Mutations in a nanobody directed at a Streptomyces YdhG-like protein

The target is a YdhG-like domain-containing protein from Streptomyces.

Target sequence: MARVPAMTGRGPEGWDVVVGAASEEVAGIARRAREVVRGVMPDAVEEVDEGARLLGFTFAPGTYKGLVVGLVLHARHVNLMFAEGAALDGGGLLEGTGKKARHIKLRAAEDAADPRIAALLAEAAARVRDRLAAG

Starting nanobody, numbered sequentially along the chain: QVQLQESGGGLVQPGGSLRLSCAASGFTVGDADMYWVRQAPEKGLEWVSTIKRNGDRKYYKDSVKGRFTVSRDNAKNTLYLQMNSLKPEDAAQYYCAADVYEGGKWTFYRGQGTQVTVSS

The predicted pose of the binder on its target:
């Protein structure tokens, strides 16, 4: 099983470091995507891996089991990574060939506003909550 | 040809109720993921609710949980949104939307919308 990225901070401090290193375009995408995720799962804890340029959203900090989604900042885009995306019914939105994870590539801030993304986030959050409740 | 036609919007006081309808043609609503989305003036589109295809799995934006109910009637090929305990922040143009698998690909359709106004 892939190692959970090392989380180095929470909230504004770690986020500011990652976003501050990004171009204004990528930073804008990341900010918009973060707003969308927060709107769907306001009770998720945010964990930052500065080395991976990742903001994770989790219901169980420090565990892979609790990770719902993450924002991975690249040079010209942001990947919205679904930790168990292979189990989701994302229609045509999800990309990737890994065993569990899938992603949606966000190339403009407007891409994060696709209502299907918010809907898929809600489905992903429900699945993780259900799994954690079952043990 | 896919068409989505919303109706049931109007003016209501805070705390009031409205039921929105979306008549669909060109596909079977039970076979598509169906959505309600909304847009307030000078704001982006906001996801409100989903009912998944081939069942009755439903998801809601957190701020409308317990107040809004999405449903569909497959015999009438119609999607509904029951909105109770309406608040001023719910005022928006409401759109019905569908993600339909046809011809080997997914196509996203959105209707023309119906206006919901909440004023005291």
């Amino acid at each position: 099983m892939a190692r959970v990225p090392a989380m180095t901070g929470r909230g504004p401090e770690g986020w500011d470091v990652v976003v501050g290193a990004a171009s204004e375009e990528v930073a804008g995408i990341a900010r918009r995507a973060r707003e969308v995720v927060r709107g769907v799962m306001p009770d998720a804890v945010e964990e930052v891996d500065e080395g991976a340029r990742l903001l994770g959203f989790t219901f169980a900090p420090g565990t892979y089991k609790g990770l719902v989604v993450g924002l991975v900042l690249h040079a010209r885009h942001v990947n919205l990574m679904f930790a168990e995306g292979a189990a989701l019914d994302g229609g045509g939105l999800l990309e990737g060939t890994g065993k569990k994870a899938r992603h949606i590539k966000l190339r403009a801030a407007e891409d994060a506003a696709d209502p299907r993304i918010a809907a898929l986030l809600a489905e992903a959050a429900a699945r993780v909550r259900d799994r954690l409740a079952a043990g | 040809q896919v068409q989505l036609q919303e109706s049931g919007g109007g003016l209501v006081q805070p705390g009031g109720s409205l039921r929105l309808s979306c008549a669909a043609s060109g596909f079977t609503v039970g076979d598509a993921d169906m959505y309600w989305v909304r847009q307030a003036p000078e704001k982006g589109l906001e996801w409100v609710s989903t009912i998944k295809r081939n069942g009755d799995r439903k998801y809601y934006k957190d701020s409308v949980k317990g107040r809004f109910t999405v449903s569909r009637d497959n015999a009438k090929n119609t999607l509904y949104l029951q909105m109770n305990s309406l608040k001023p922040e719910d005022a928006a143009q409401y759109y019905c939307a569908a993600d339909v698998y046809e011809g080997g690909k997914w196509t996203f359709y959105r209707g023309q919308g119906t206006q919901v106004t909440v004023s005291s």

All structures and binding effects described here are predicted by computation, not measured.

The first variant, Asp33Phe in the binder's CDR1, is predicted to improve binding. Asp33 places a negative charge near the target's Asp89, whereas Phe33 lies against the target loop at Asp89, Gly90 and Gly91. The gain probably reflects both relief of repulsion and the fit of a flat ring against exposed glycine backbone. This variant becomes the parent.

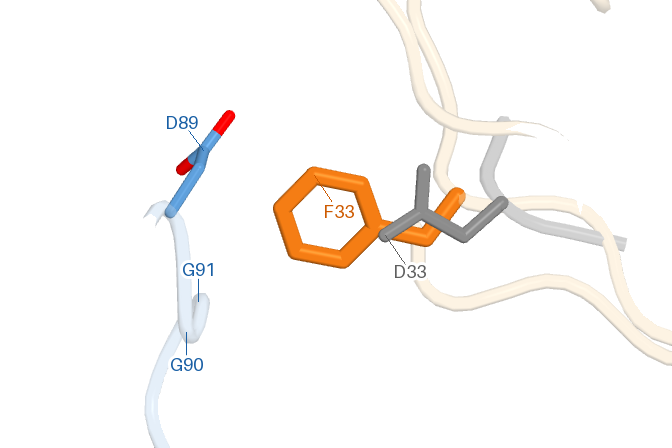
Asp33Phe beside target Asp89, Gly90 and Gly91, with the old side chain gray, the new one orange and target residues blue. These views use one predicted model apiece and draw its polar contacts as dashes; the text goes by what most predictions agree on, which may be fewer bonds.

Combining Tyr59Arg in CDR2 with Trp106Asn and Phe108Glu in CDR3 is predicted to impair binding severely. In the parent, Tyr59 rests on target Glu123 and Ala126, Trp106 covers target Gly91 and Gly92, and Phe108 meets target Arg116. With all three rings replaced by polar groups, the binder cannot be placed reliably, plausibly because too much packing surface is gone.

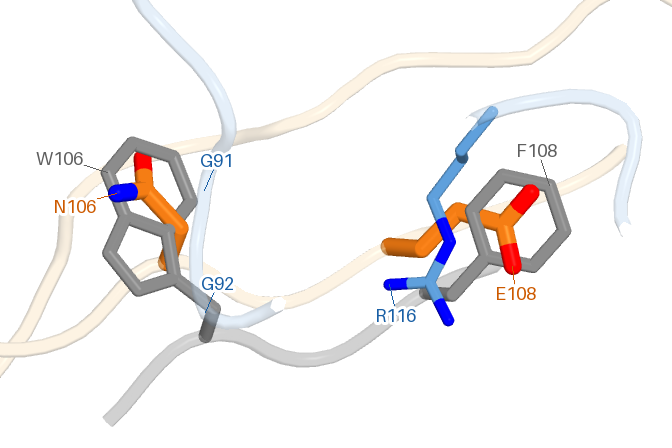
Trp106Asn and Phe108Glu with target Gly91, Gly92 and Arg116.

Phe33Tyr is predicted to impair binding. The tyrosine forms a hydrogen bond to target Asp89 and still lies against Asp89 and Gly91, but no longer against Gly90. Binder Lys65 also moves away from the like charge of target Arg129. These apparent gains may not repay the cost of taking a hydroxyl out of water, and Phe33 stays.

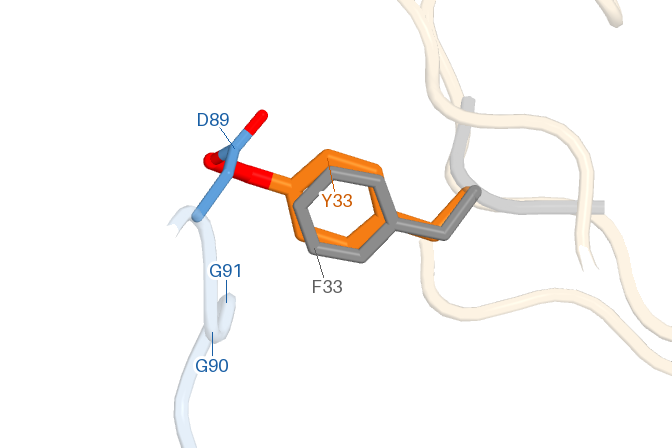
Phe33Tyr with target Asp89, Gly90 and Gly91.

Together, Arg57Lys in CDR2 and Asp99Asn and Tyr101Asn in CDR3 are predicted to improve binding. Arg57 sits near the positive target Arg127, while Lys57 has no persistent contact. Asn99 gives up the aspartate's salt bridge to target Arg116, but remains against that residue and hydrogen-bonds both to it and to the backbone of target Gly91. Position 101 has no lasting contact in either form, and binder Thr50 now touches target Ala119. Reduced repulsion and the new hydrogen bonds could each contribute. All three mutations pass into the new parent.

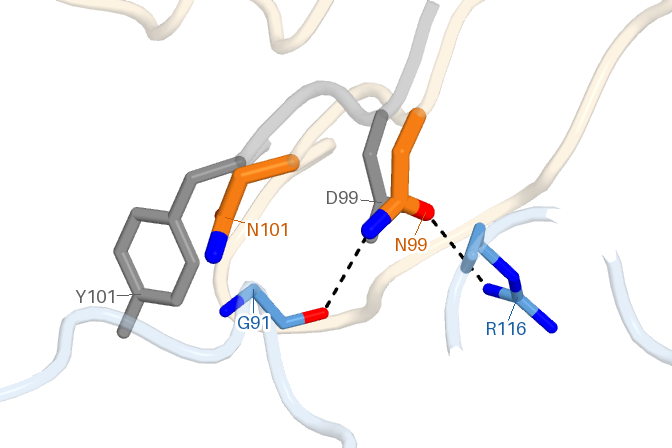
Asp99Asn and Tyr101Asn with target Gly91 and Arg116.

A variant carrying Thr50Lys and Lys52Tyr in CDR2, along with Trp106Thr, is predicted to impair binding greatly. The parent's Lys52 links two parts of the target, with a hydrogen bond to the Asp89 backbone in the loop and a salt bridge to Glu123 in the helix. The variant removes that charge, crowds a lysine in beside target Ala119 and takes the indole off the target glycines. No credible bound arrangement emerges, and the three effects cannot be separated.

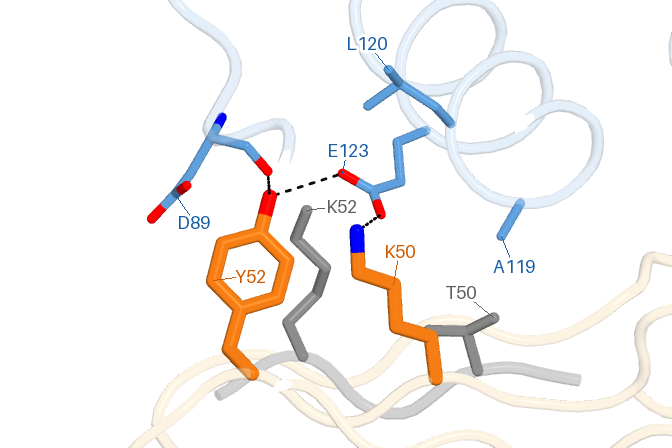
Lys52Tyr and Thr50Lys with target Asp89, Ala119, Leu120 and Glu123.

On its own, Thr50His is predicted to impair binding. Histidine keeps the threonine's contact with target Ala119 and adds a hydrogen bond to target Glu123, but binder Lys52 loses its bond to the target's Asp89 backbone. The new interaction may come at the expense of a more useful one next door.

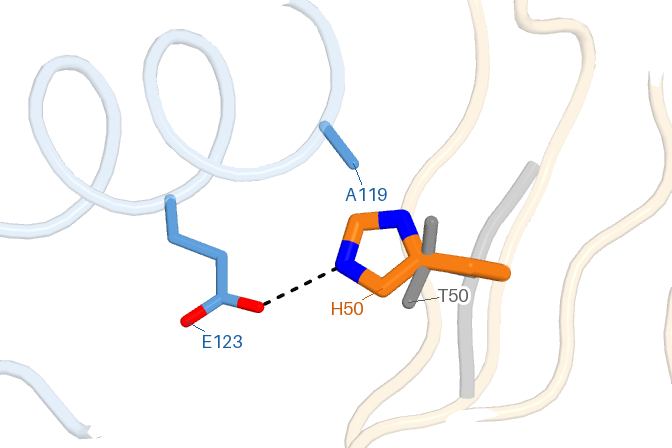
Thr50His with target Ala119 and Glu123.

In CDR1, Phe33Arg is predicted to impair binding. Arginine exchanges the ring's packing on target Asp89 and Gly91 for a hydrogen bond to the Asp89 backbone and a salt bridge to target Glu123. Both are partners of binder Lys52, which loses its backbone bond, while binder Thr50 leaves target Ala119. The arginine appears to compete for groups that are already engaged.

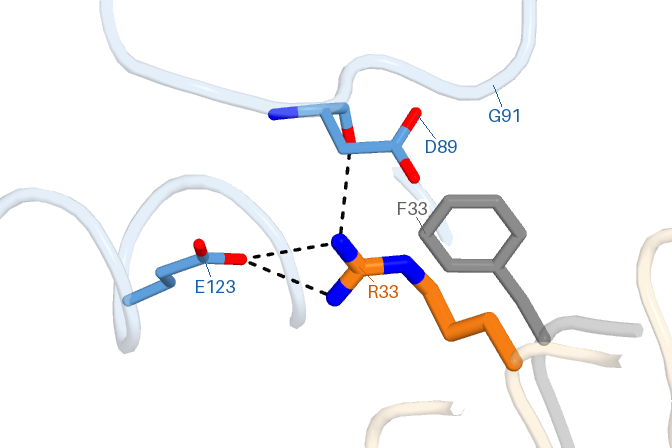
Phe33Arg with target Asp89, Gly91 and Glu123.

The combination of Lys57Arg, Asn99Asp and the CDR3 mutation Thr107Asn is predicted to impair binding. Asp99 regains the salt bridge to target Arg116 but lacks the asparagine's hydrogen bonds. Arg57 only grazes target Glu123, and neither residue at 107 engages the target consistently. Binder Phe33 regains target Gly90, while binder Thr50 and Lys52 lose their packing on target Ala119 and Glu123, respectively. Because two mutations are reversions, the result supports Lys57, Asn99 or both, although an effect of Thr107Asn cannot be excluded.

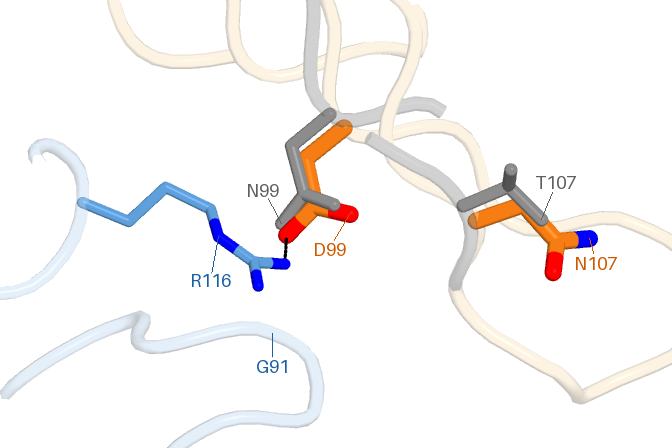
Asn99Asp and Thr107Asn with target Gly91 and Arg116.

Introducing Phe33Lys with the CDR2 mutations Arg53Tyr and Tyr59Asn is predicted to impair binding sharply. The variant has no dependable pose. It lacks the ring on the target loop, the Arg53 charge that pairs with target Asp89, and the tyrosine lying along target Ala122, Glu123 and Ala126. Any of these losses could matter.

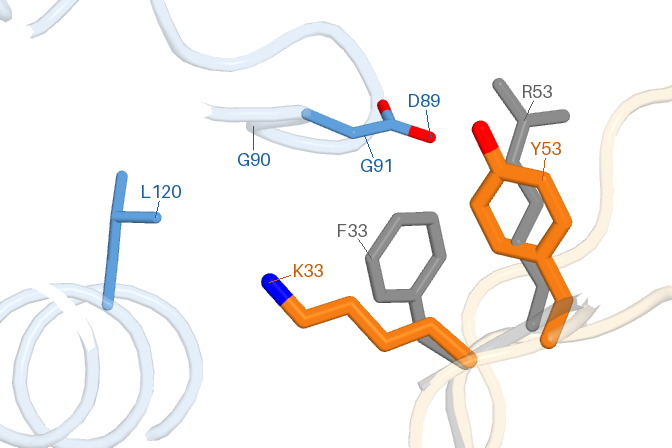
Phe33Lys and Arg53Tyr, overlaid on the parent's pose, with target Asp89, Gly90, Gly91 and Leu120.

Thr50Leu, Tyr59Lys and Trp106Ser are jointly predicted to impair binding severely. The parent residues touch target Ala119, the following stretch of helix and the glycine loop, respectively, and the variant's placement is uncertain. Alanine and glycine offer little to a charged or small polar side chain, so loss of the two rings is a reasonable explanation, though the leucine may also contribute.

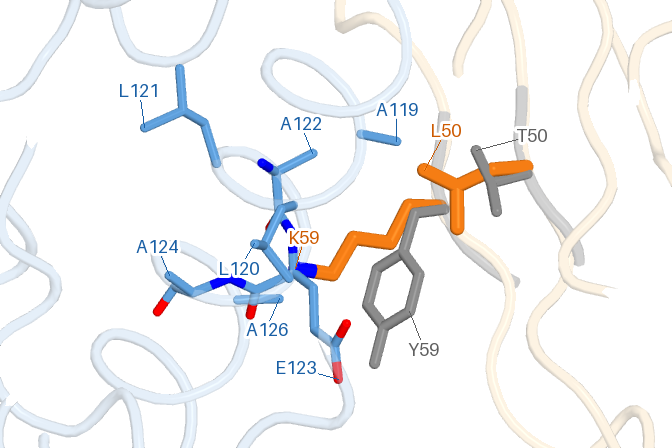
Tyr59Lys and Thr50Leu, overlaid on the parent's pose, with target Ala119, Ala122, Glu123 and Ala126.

The single mutation Phe108Gln is predicted to impair binding greatly. Phe108 lies against target Pro115 and Arg116, where the proline ring and the arginine's hydrocarbon stem suit an aromatic partner. Glutamine yields no reliable complex, which suggests that a flexible amide cannot replace this nonpolar surface.

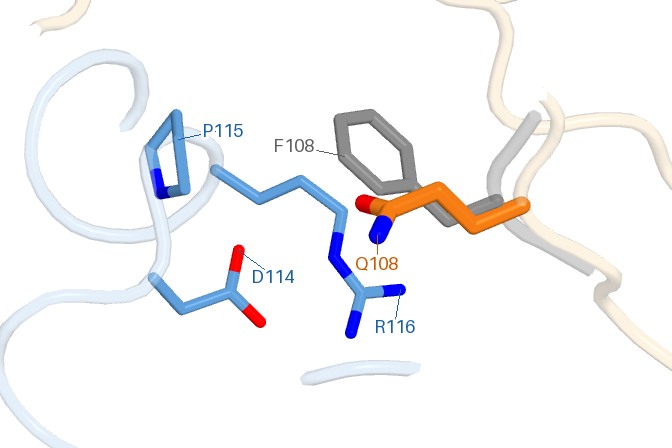
Phe108Gln with target Asp114, Pro115 and Arg116.

Phe33Glu is predicted to impair binding strongly. It removes the ring from target Asp89 and Gly91, and no well-defined pose remains. Returning a negative charge to the vicinity of Asp89 probably adds repulsion to the loss of packing.

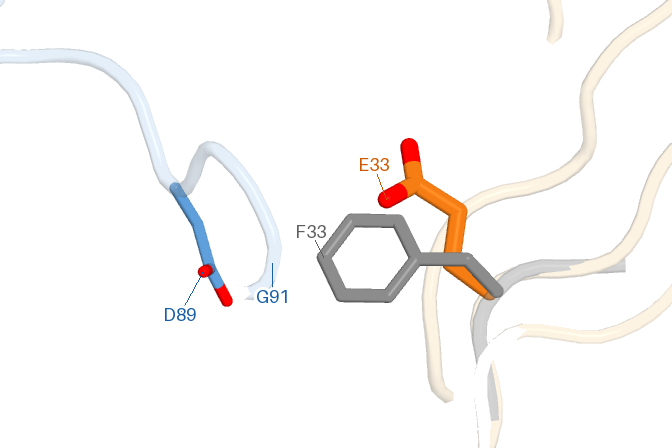
Phe33Glu, overlaid on the parent's pose, with target Asp89 and Gly91.

Applied together, Phe33Tyr, Asn99Thr and Thr107Asn are predicted to impair binding severely. Tyr33 again hydrogen-bonds to target Asp89, and Asn107 has no stable partner. Thr99 only brushes target Gly91 and Arg116, losing the hydrogen bonds to both, and binder Thr50 leaves target Ala119. Phe33Tyr alone costs less in the earlier parent, so the threonine's shorter reach may account for part of the loss.

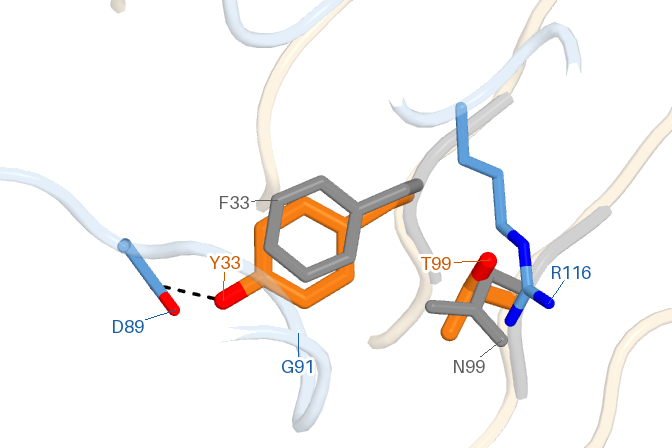
Phe33Tyr and Asn99Thr with target Asp89, Gly91 and Arg116.

By itself, Asn99Glu is predicted to impair binding greatly. Glutamate forms a salt bridge with target Arg116 and bonds to the backbone of target Gly92 instead of Gly91. The binder shifts, and its Thr50, Tyr59 and Phe108 lose contact with target Ala119, Ala122 and Pro115, respectively. The longer side chain seems to satisfy its own partners at the cost of packing along the helix.

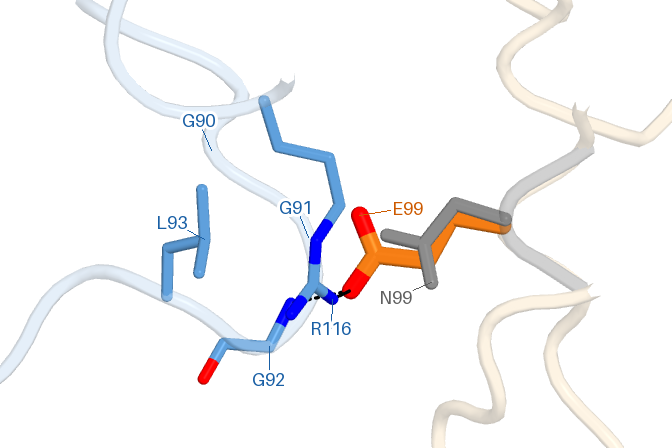
Asn99Glu with target Gly90, Gly91, Gly92, Leu93 and Arg116.

Combining Phe33Tyr, Asn99Thr and Phe108Ser is predicted to impair binding sharply. No trustworthy pose is available for inspecting new contacts. The first two mutations already belong to an unfavorable variant, and serine is presumably too small and polar to cover target Pro115 and Arg116 as phenylalanine does.

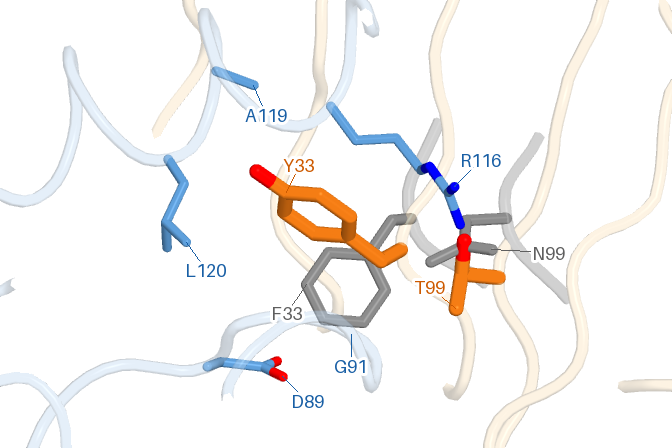
Phe33Tyr and Asn99Thr with target Asp89, Gly91, Arg116, Ala119 and Leu120.

The set Tyr59Asp, Asn99Asp and Phe108His is predicted to impair binding severely. The binder finds no convincing position on the target. Judging from the parent, Asp59 would replace a packing ring with a negative charge beside target Glu123, Asp99 would lack the amide's hydrogen-bond donor, and His108 would offer target Pro115 a more polar ring. Their individual shares are unknown.

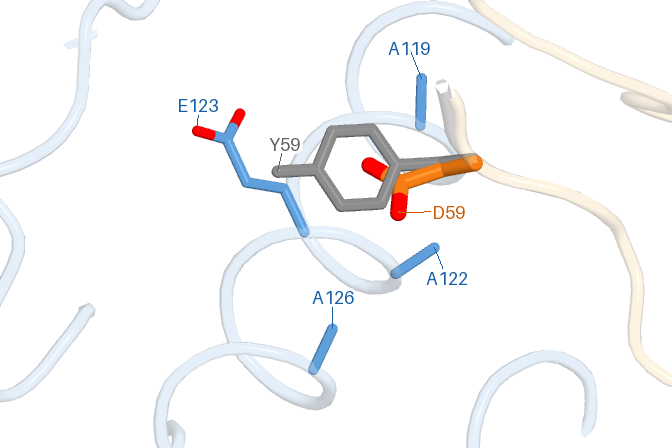
Tyr59Asp, overlaid on the parent's pose, with target Ala119, Ala122, Glu123 and Ala126.

Thr50Tyr is predicted to leave binding essentially unchanged. Like histidine, tyrosine retains contact with target Ala119 and hydrogen-bonds to target Glu123, but here binder Lys52 keeps its backbone bond. Bulk alone therefore seems acceptable at this position, although the added bond brings no clear benefit. The parent retains Thr50.

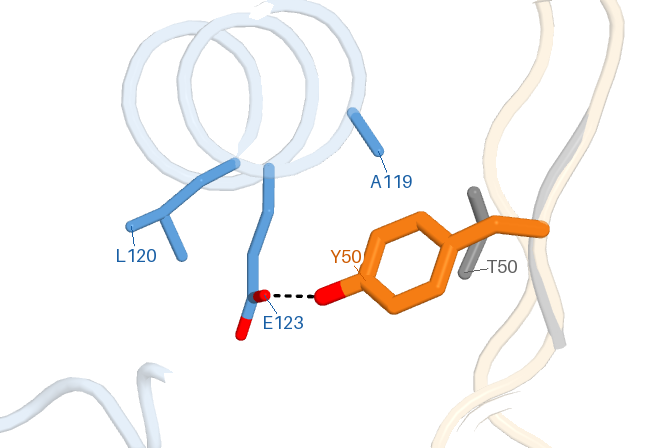
Thr50Tyr with target Ala119, Leu120 and Glu123.

In CDR3, Phe108Asp is predicted to impair binding greatly. Aspartate still touches target Arg116, without forming a salt bridge, and loses target Pro115. Binder Tyr35 and Thr50 both leave target Ala119, and binder Asn99 loses its bond to target Gly91. The phenyl ring thus appears to help seat the surrounding interface.

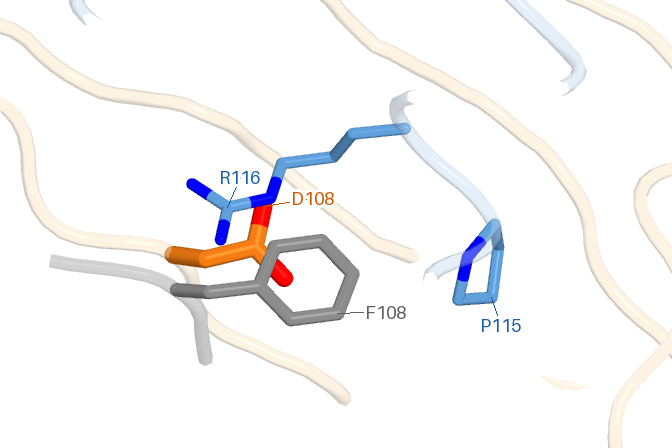
Phe108Asp with target Pro115 and Arg116.

The best design carries Asp33Phe, Arg57Lys, Asp99Asn and Tyr101Asn. Its interface is modelled with confidence, and it is predicted to bind far better than the starting nanobody.

Final sequence: QVQLQESGGGLVQPGGSLRLSCAASGFTVGDAFMYWVRQAPEKGLEWVSTIKRNGDKKYYKDSVKGRFTVSRDNAKNTLYLQMNSLKPEDAAQYYCAANVNEGGKWTFYRGQGTQVTVSS

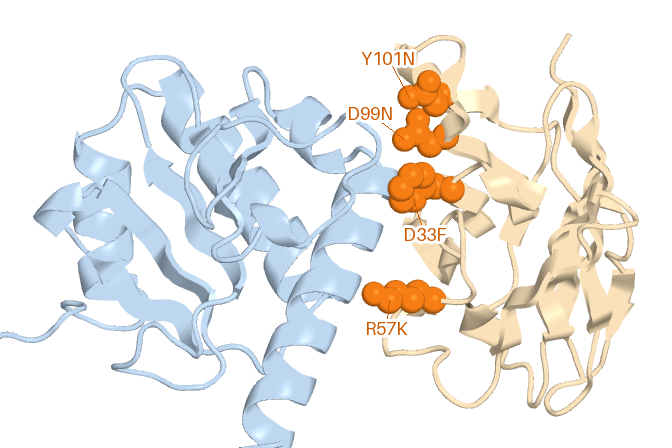
The final complex, with the target pale blue, the binder pale orange and side chains that differ from the start as orange spheres.

Overall, the predictions favor a binder that lays aromatic side chains over the target's Asp89 to Gly92 loop and its Pro115 to Ala126 helical surface. Single mutations support phenylalanine at binder positions 33 and 108. Tyr59 and Trp106 also appear worth keeping, though they change only in combinations. The binder's Tyr35, Val37 and Trp47 add helix contacts that remain untested, and its position 50 accepts threonine or tyrosine better than histidine.

Among polar binder residues, the predictions favor a neutral asparagine at 99, linking target Gly91 and Arg116. They are also consistent with keeping Lys52 and Arg53 opposite target Glu123 and Asp89, and with keeping position 57 clear of target Arg127. They disfavor a charge or an added hydroxyl at binder position 33, glutamate at 99, and polar replacements at 108. At this site, a new hydrogen bond or salt bridge is not expected to help when it displaces existing packing or a neighbor's bond to the target backbone.